User: The target is the response regulator receiver domain-containing protein from Thalassobaculum.
Target sequence: MTKICLVEDDPDLRENLAVVLGRADYDVRTASNGVHAIPMLLDWRPDMVVCDMLMPDGEGFEVLRSVQSTLPDTSFVMMSGAIGEVADVLEAARLLGADAILRKPFTPDELLETLARLRNQARTAVNVSAT
Starting binder sequence: HKLTDEERYEKAKELVKKYAKNKDSGLYAGTIFVGYFMVFDKGLKKEVLEELVEEIVKNIKDEEKRKKFKEAVKKAAKTKDFKTFEKEADKILN

Predicted complex (target, then binder):
């Protein structure tokens, strides 16, 4: 069962996304901020992280930096709403190492398609590395 | 699939150029983009940061604003304080 850490400070959205992921047979743990997420990442070592960029003080990028430093096999999805020219923030996340971007609002299907793609890419990367 | 550092930095430079030439909020958007790299990129080299900053600076016509902007960048590169940089950049450019 693929392990997902969901980092989202909105309690209603966090619960709704956790339900969507649980119904898709993911093993989901949630955090409301980066301070709680980072210790969980180090201990639980999820296969994927889905993290809200719009947390205060760049906290989403702190989570991204932690994953890149300590969890090289973990895929990272950054969620973001619009800020001025939305491309600025999302492209920064991608160029700083996020594996995928989800622009809010997104549908459950868009979330699940993104995660399935990353899971398949991780399987392919493992096979290439083994040769 | 995964970009090399060189590829990431060339794409970043292209995006900054594009935003810095756009009227209205484009220069500010490009500045925020540079701020994310400056604060959060693991291993960003000084010469690459200087190239990104120059793409913003050459579109700032006021010499006092250029000076203040370069000071804000130098401070943020040291402190890694994105929030303060964002506020200072907003004051300088808007």
């Amino acid at each position: 069962m693929t392990k997902i850490c969901l980092v989202e400070d909105d309690p209603d959205l966090r619960e709704n996304l956790a339900v969507v992921l649980g119904r898709a047979d993911y093993d989901v743990r949630t955090a409301s901020n980066g301070v709680h997420a980072i210790p969980m990442l180090l201990d639980w070592r999820p296969d994927m992280v889905v993290c809200d960029m719009l947390m205060p003080d760049g906290e989403g990028f702190e989570v991204l930096r932690s994953v890149q430093s300590t969890l090289p096999d973990t895929s990272f999805v950054m969620m973001s709403g619009a800020i001025g020219e939305v491309a600025d923030v999302l492209e920064a996340a991608r160029l700083l190492g996020a594996d995928a971007i989800l622009r809010k609002p997104f549908t459950p299907d868009e979330l699940l398609e993104t995660l399935a793609r990353l899971r398949n890419q991780a399987r392919t990367a493992v096979n290439v590395s083994a040769t | 699939h995964k970009l090399t550092d060189e590829e990431r930095y060339e794409k970043a430079k292209e995006l900054v150029k594009k935003y810095a030439k756009n009227k209205d909020s484009g220069l500010y958007a490009g500045t925020i983009f540079v701020g994310y790299f400056m604060v959060f990129d693991k291993g960003l080299k000084k010469e690459v940061l200087e190239e990104l900053v120059e793409e913003i600076v050459k579109n700032i016509k006021d010499e006092e604003k250029r000076k203040k902007f370069k000071e804000a960048v130098k401070k943020a590169a040291k402190t890694k304080d994105f929030k303060t940089f964002e506020k200072e950049a907003d004051k300088i450019l808007n």
Every structure and binding outcome here is computed from models of the two proteins together, not measured. What does Y36E do in helix 2 of the binder?

Model: Predicted binding is reduced, so the starting design remains the parent. Y36E swaps a large aromatic for a smaller, negatively charged side chain. Neither the parent nor the candidate settles into a trustworthy position on the target, so contacts can't explain the drop.

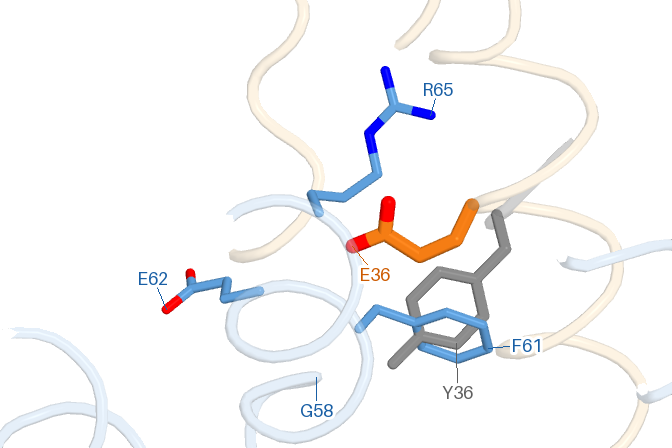
Close-up of Y36E, with the old side chain in gray, the new one in orange and target residues G58, F61, E62 and R65 in blue. These views use one predicted model apiece and draw its polar contacts as dashes; only those that persist from model to model count as bonds in the text.

User: And R8H, in helix 1?

Model: Predicted affinity falls here too, and R8 stays. Histidine is smaller than arginine and carries less positive charge, which may matter. With no dependable placement before or after the change, though, no lost contact can be named.

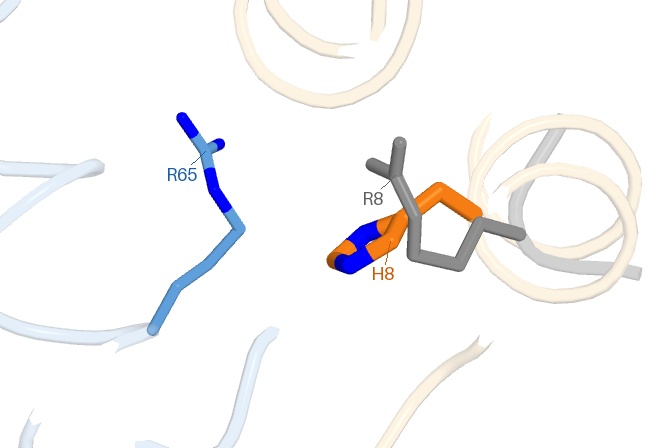
Close-up of R8H, with the target's R65 drawn.

User: What about G30Y, which puts a bulky aromatic in helix 2?

Model: The candidate is predicted to bind less well than the parent, so G30 is kept. Again neither model gives a reliable position, and the contacts leave the result unexplained.

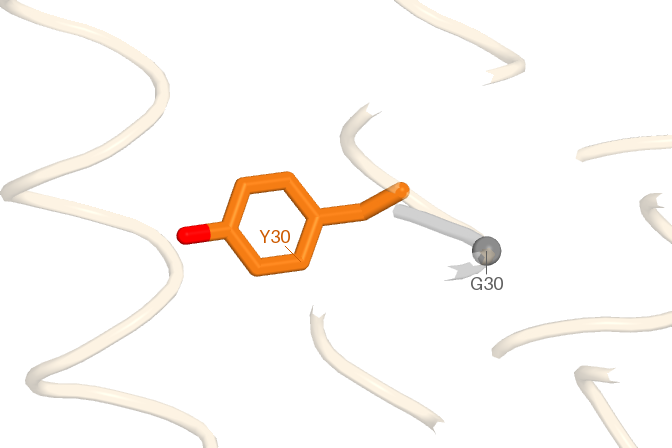
Close-up of G30Y, with no target residue near enough to be drawn.

User: Next is L15M+E86K, one change in helix 1 and one in helix 5. How does the pair do?

Model: Predicted binding is improved, and the pair becomes the parent. The binder now has a usable modelled position, in which M15 packs against the target's E91. K86 has no lasting contact yet, though its charge has flipped from negative to positive. The two changes came together, so neither can claim the gain.

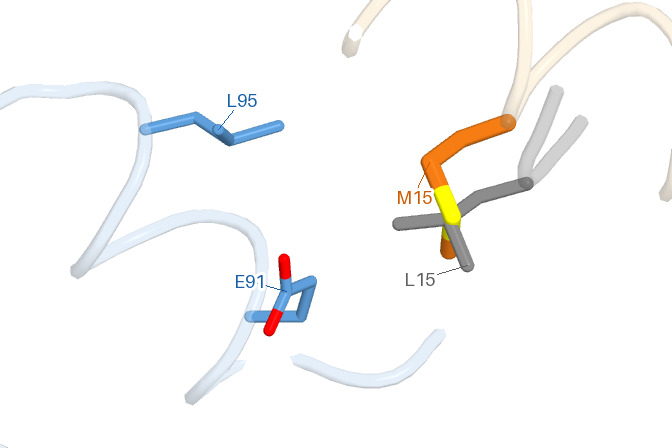
Close-up of L15M, with target residues E91 and L95 drawn.

User: With those two carried forward, what does K2D+R8S do near the start of the binder?

Model: Predicted affinity falls sharply, and the parent stands. In the parent, K2 forms a salt bridge with the target's D99, and the R8 side chain hydrogen-bonds to the backbone of L95. The candidate has no reliable pose. D2 would bring negative charge towards D99, a likely source of repulsion, but the pair doesn't show which change costs more.

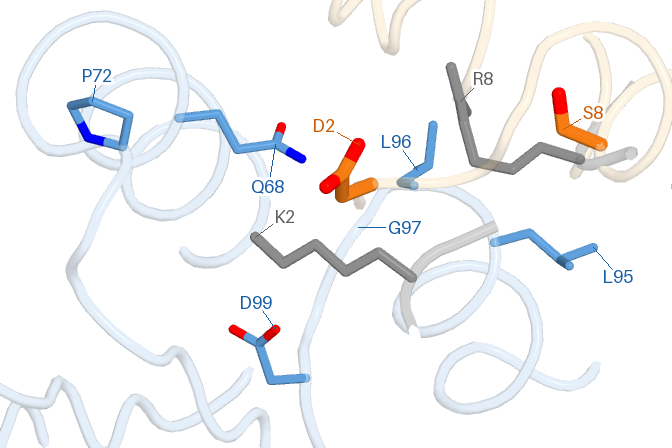
Close-up of K2D+R8S, with target residues Q68, P72, L95, L96, G97 and D99 drawn.

User: F33 is an aromatic in helix 2. What happens with F33W?

Model: Predicted binding is improved by a wide margin, so W33 joins the parent. F33 already packs on the target's A92 and L95. W33 keeps both, adds packing on A87 and E91, and hydrogen-bonds through its side chain to the backbone of A87. Tryptophan's larger surface and polar ring group probably help. Elsewhere, F82 now packs on D57, while K86 replaces K83 as its salt-bridge partner and also hydrogen-bonds to the backbone of P56.

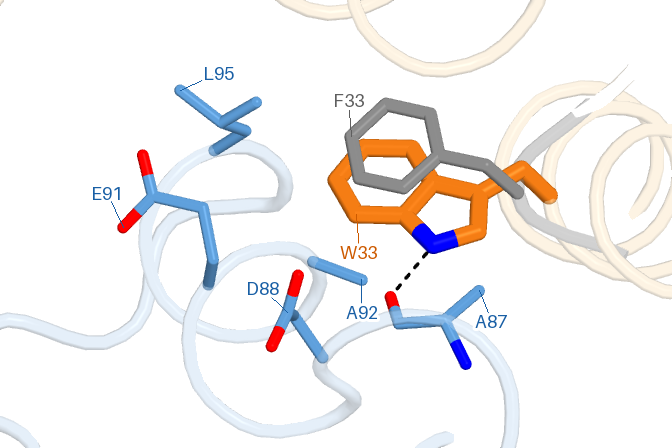
Close-up of F33W, with target residues A87, D88, E91, A92 and L95 drawn.

User: F40Y only adds a hydroxyl, at the far end of helix 2. Does that matter?

Model: Yes, predicted affinity falls by a large amount, and F40 stays. In the parent it packs on the target's F61, E62 and R65. Y40 keeps F61 and E62, loses R65, and gains packing on G58 and a side-chain hydrogen bond to its backbone. Meanwhile K86 loses its contacts with P56 and D57, and I32 loses V86, although K83 regains a salt bridge with D57. The new polar contact may not repay those losses.

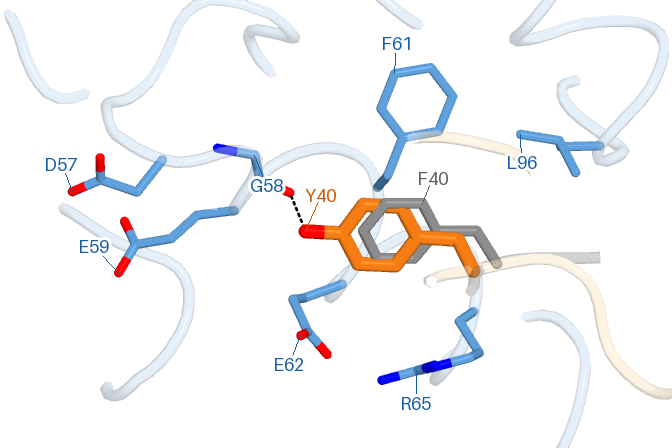
Close-up of F40Y, with target residues D57, G58, E59, F61, E62, R65 and L96 drawn.

User: What about K80E+K86L, which removes two lysines?

Model: Predicted binding is much reduced, and both lysines remain. K80 has only a marginal contact with the target's R65, but K86 has a salt bridge with D57 and a side-chain hydrogen bond to the backbone of P56. The candidate loses its dependable pose. Leucine can't form a salt bridge, which may be part of the cost, though K80E changed at the same time.

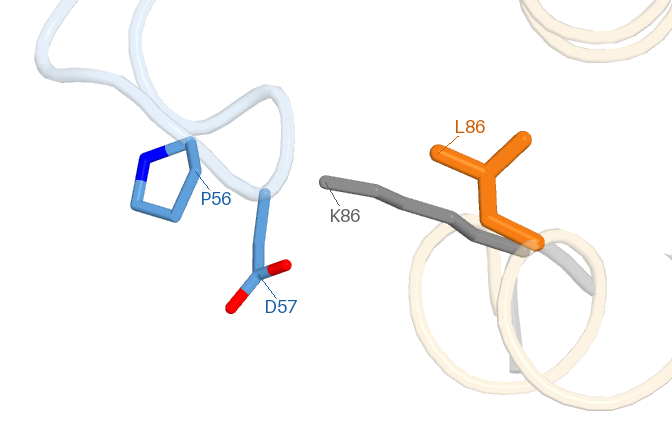
Close-up of K86L, with target residues P56 and D57 drawn.

User: Now W33Y+F37M+D41V, two positions in helix 2 and one in the loop after it?

Model: Predicted affinity drops heavily, so the parent is unchanged. W33 covers the target's A87, E91, A92 and L95, F37 packs on L95 and L96, and D41 also packs on L96. None of this survives in a reliable model. Shrinking one aromatic and removing another probably weakens the cover over this greasy patch, but the three effects can't be separated.

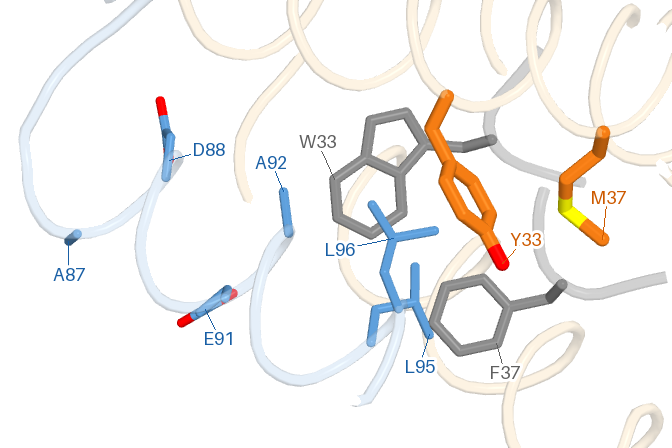
Close-up of W33Y+F37M, with target residues A87, D88, E91, A92, L95 and L96 drawn.

User: If a larger aromatic suits position 33, does F82W suit helix 5?

Model: No, predicted binding is far weaker than the parent's, and F82 is retained. F82 packs on the target's D57, and with W82 the model no longer finds a convincing position. This is a single change, so the fall belongs to it. The extra bulk may not fit here.

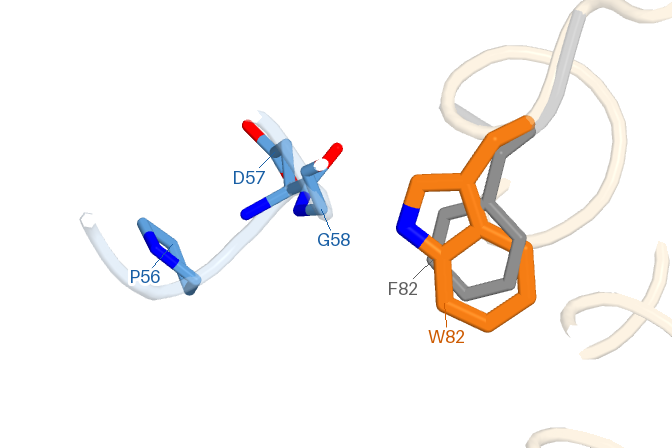
Close-up of F82W, with target residues P56, D57 and G58 drawn.

User: How does R8Q+K11E fare in helix 1?

Model: Predicted affinity falls steeply, and the parent keeps R8 and K11. Both pack on the target's L95, and the R8 side chain also hydrogen-bonds to that residue's backbone. The candidate has no trustworthy pose. The pair strips positive charge from this edge and adds a negative one, a plausible but shared cause.

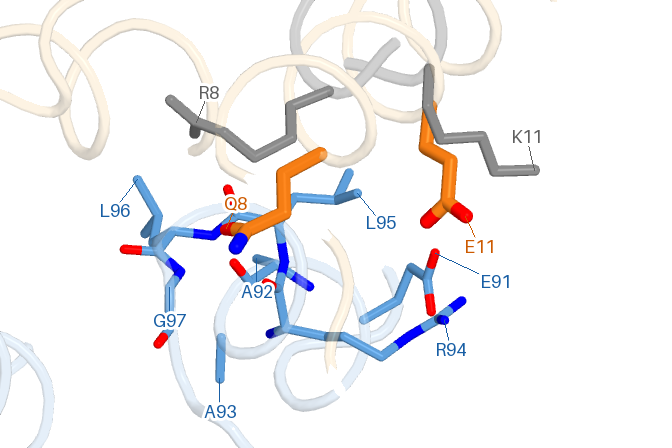
Close-up of R8Q+K11E, with target residues E91, A92, A93, R94, L95, L96 and G97 drawn.

User: And Y36F+F40E in helix 2?

Model: This candidate also ranks far below the parent in predicted binding, so Y36 and F40 stay. Y36 packs on the target's F61, V89 and A92, while F40 packs on F61, E62 and R65. Neither set of contacts persists in a dependable model. E40 would put a charged group against F61 and beside the like-charged E62, which looks unfavorable, but Y36F may contribute too.

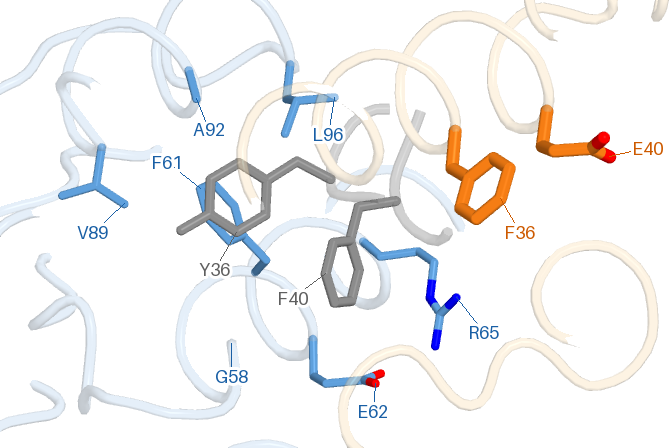
Close-up of Y36F+F40E, with target residues G58, F61, E62, R65, V89, A92 and L96 drawn.

User: What does A12H+K42R+K80F do, across helix 1 and two loops?

Model: Predicted binding is greatly reduced, and none of the three is kept. K42's side chain hydrogen-bonds to the backbone of the target's Q68, whereas A12 and K80 only graze L95 and R65. No reliable pose remains. K42R preserves the positive charge, so loss of charge there can't be the reason; the added bulk at one or more positions may be.

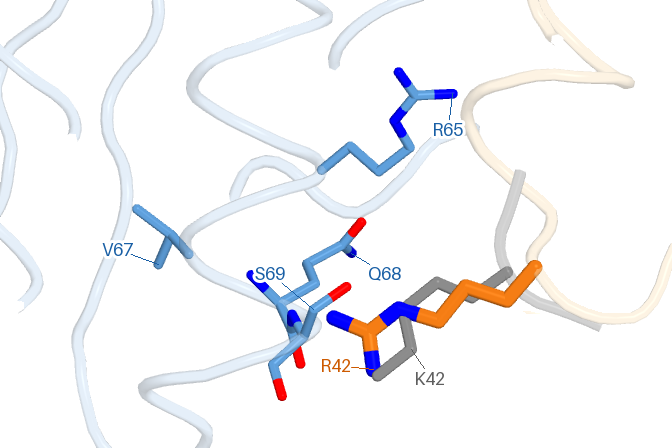
Close-up of K42R, with target residues R65, V67, Q68 and S69 drawn.

User: Y36F returns with a different partner in Y36F+K42P. Any better?

Model: It is not; predicted affinity again falls far below the parent's. The Y36 packing on the target's F61, V89 and A92 and the K42 hydrogen bond to the Q68 backbone both vanish with the reliable pose. Proline has no amine to replace lysine's, a likely cost. Y36F still hasn't been tested alone, so its own effect is unknown.

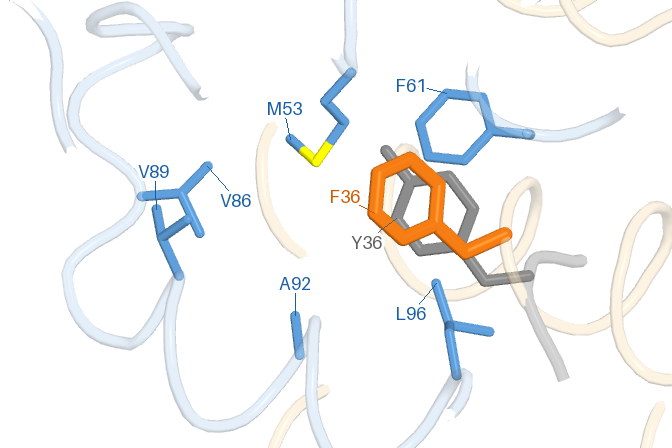
Close-up of Y36F, with target residues M53, F61, V86, V89, A92 and L96 drawn.

User: Then Y36W+F82N, one larger side chain and one smaller?

Model: Predicted binding is strongly reduced, and the parent holds. The contacts of Y36 with the target's F61, V89 and A92 go, as does F82's packing on D57, and no convincing pose replaces them. Asparagine is small and polar where an aromatic had packed, which may hurt, but W36 could be equally responsible.

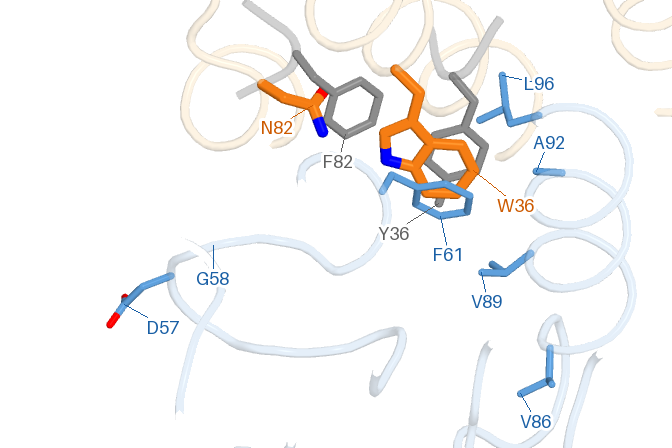
Close-up of Y36W+F82N, with target residues D57, G58, F61, V86, V89, A92 and L96 drawn.

User: F40Y comes back in S25E+Y36L+F40Y, all in helix 2. What now?

Model: Predicted affinity rises, and all three changes enter the parent. L36 still packs on the target's F61 and V89 but gives up A92. Y40 keeps F61, E62 and R65 and adds a side-chain hydrogen bond to E62. E25 makes only a slight contact with V86. Nearby, A29 takes over from I32 at V86, and K83 replaces K86 in the salt bridge with D57. The smaller L36 may let Y40 sit better than it did alone, but the trio doesn't prove that.

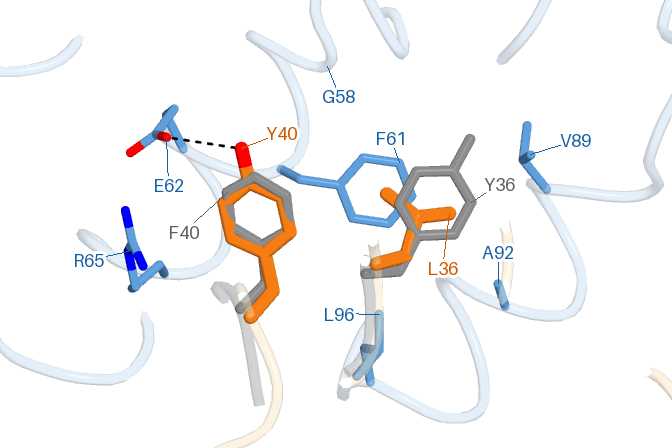
Close-up of Y36L+F40Y, with target residues G58, F61, E62, R65, V89, A92 and L96 drawn.

User: M15 came in alongside E86K. What if M15L reverses it?

Model: Predicted binding is far weaker, so M15 stays. M15 has no steady contact in this parent, and L15 barely reaches the target's D88. Y19 and W33 even gain contacts at D88, while A29 loses A87 and K86 loses its hydrogen bond to the P56 backbone. This mixed picture doesn't account for so large a fall.

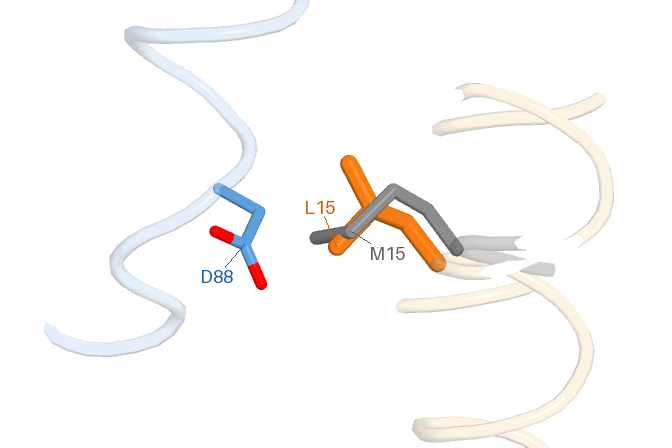
Close-up of M15L, with the target's D88 drawn.

User: And A12L+F37M, joining helices 1 and 2?

Model: Predicted affinity falls markedly, and the parent is kept. The direct contacts hardly change: L12 still only brushes the target's L95, and M37 still packs on L95 and L96. Around them, R8 loses its packing on L95, A29 loses A87, and Y19 trades its hydrogen bond to the D88 backbone for one to the D88 side chain. Flexible methionine may hold this patch less firmly than phenylalanine, but A12L shares the blame.

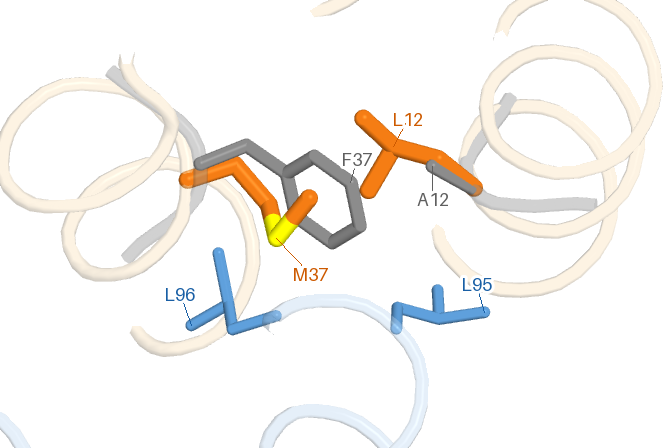
Close-up of A12L+F37M, with target residues L95 and L96 drawn.

User: How about Y19D+Y40Q+F82A?

Model: Predicted binding is drastically reduced, and the parent remains. Y19 packs on the target's A87 and its side chain hydrogen-bonds to the D88 backbone; Y40 covers F61, E62 and R65; F82 packs on M55. All of that disappears along with the reliable pose. Losing three aromatics at once is a reasonable explanation, without showing which matters most.

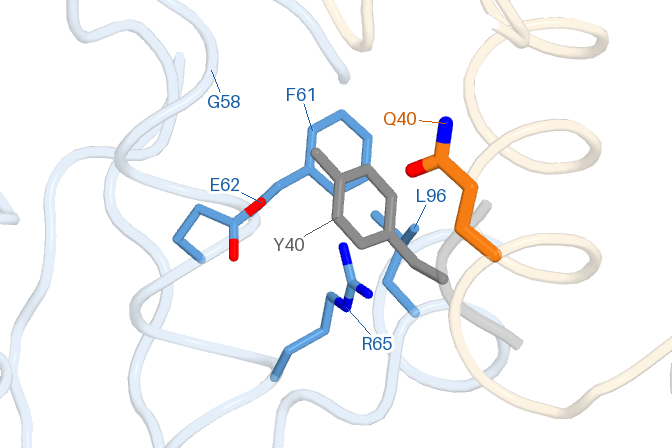
Close-up of Y40Q, with target residues G58, F61, E62, R65 and L96 drawn.

User: Which design is best overall?

Model: It is the parent carrying L15M+E86K+F33W+S25E+Y36L+F40Y, with predicted affinity far above the starting design's and a confident modelled interface.
Best binder sequence: HKLTDEERYEKAKEMVKKYAKNKDEGLYAGTIWVGLFMVYDKGLKKEVLEELVEEIVKNIKDEEKRKKFKEAVKKAAKTKDFKTFKKEADKILN

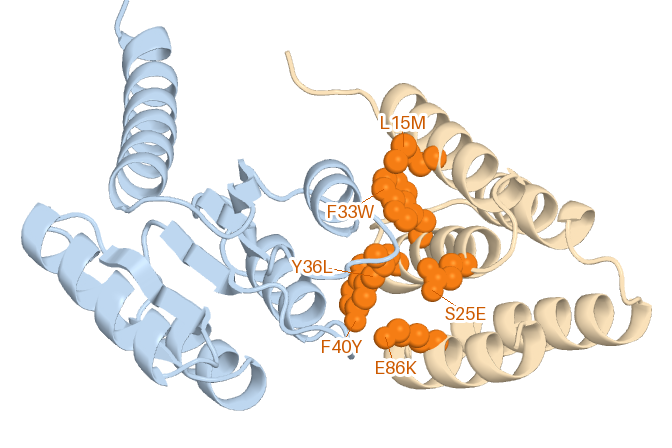
The whole final complex, with the target in pale blue, the binder in pale orange and the side chains that differ from the start as orange spheres.

User: So what does this target want from a binder?

Model: The predictions favor a broad nonpolar face on helix 2, framed by positive charge. W33 has the clearest support: it covers E91, A92 and L95, and it beat phenylalanine as a single change. Keep F37 on L95 and L96, since both candidates with methionine there fell, though never alone.

Against F61, the favored pair is L36 with Y40. Y40 did poorly beside Y36 and well beside L36 and E25, so treat these positions as linked. Avoid glutamate at 36, and be wary of glutamate or glutamine at 40, which were tried only in company.

At position 82, near M55 and D57, keep phenylalanine. Tryptophan alone lowered predicted binding, and asparagine and alanine fell in combinations. Y19 suits A87 and the D88 backbone, though its one replacement, aspartate, was also tested in company.

Around the edges, keep R8 and K11 at L95, K42 at Q68, and the lysines at 83 and 86 near D57 and P56. Replacing R8, K11, K42 or K86 never helped, though most of those tests were combined. K83 was never changed, but it holds the final salt bridge with D57. Finally, keep M15 over leucine, a preference the contacts don't explain.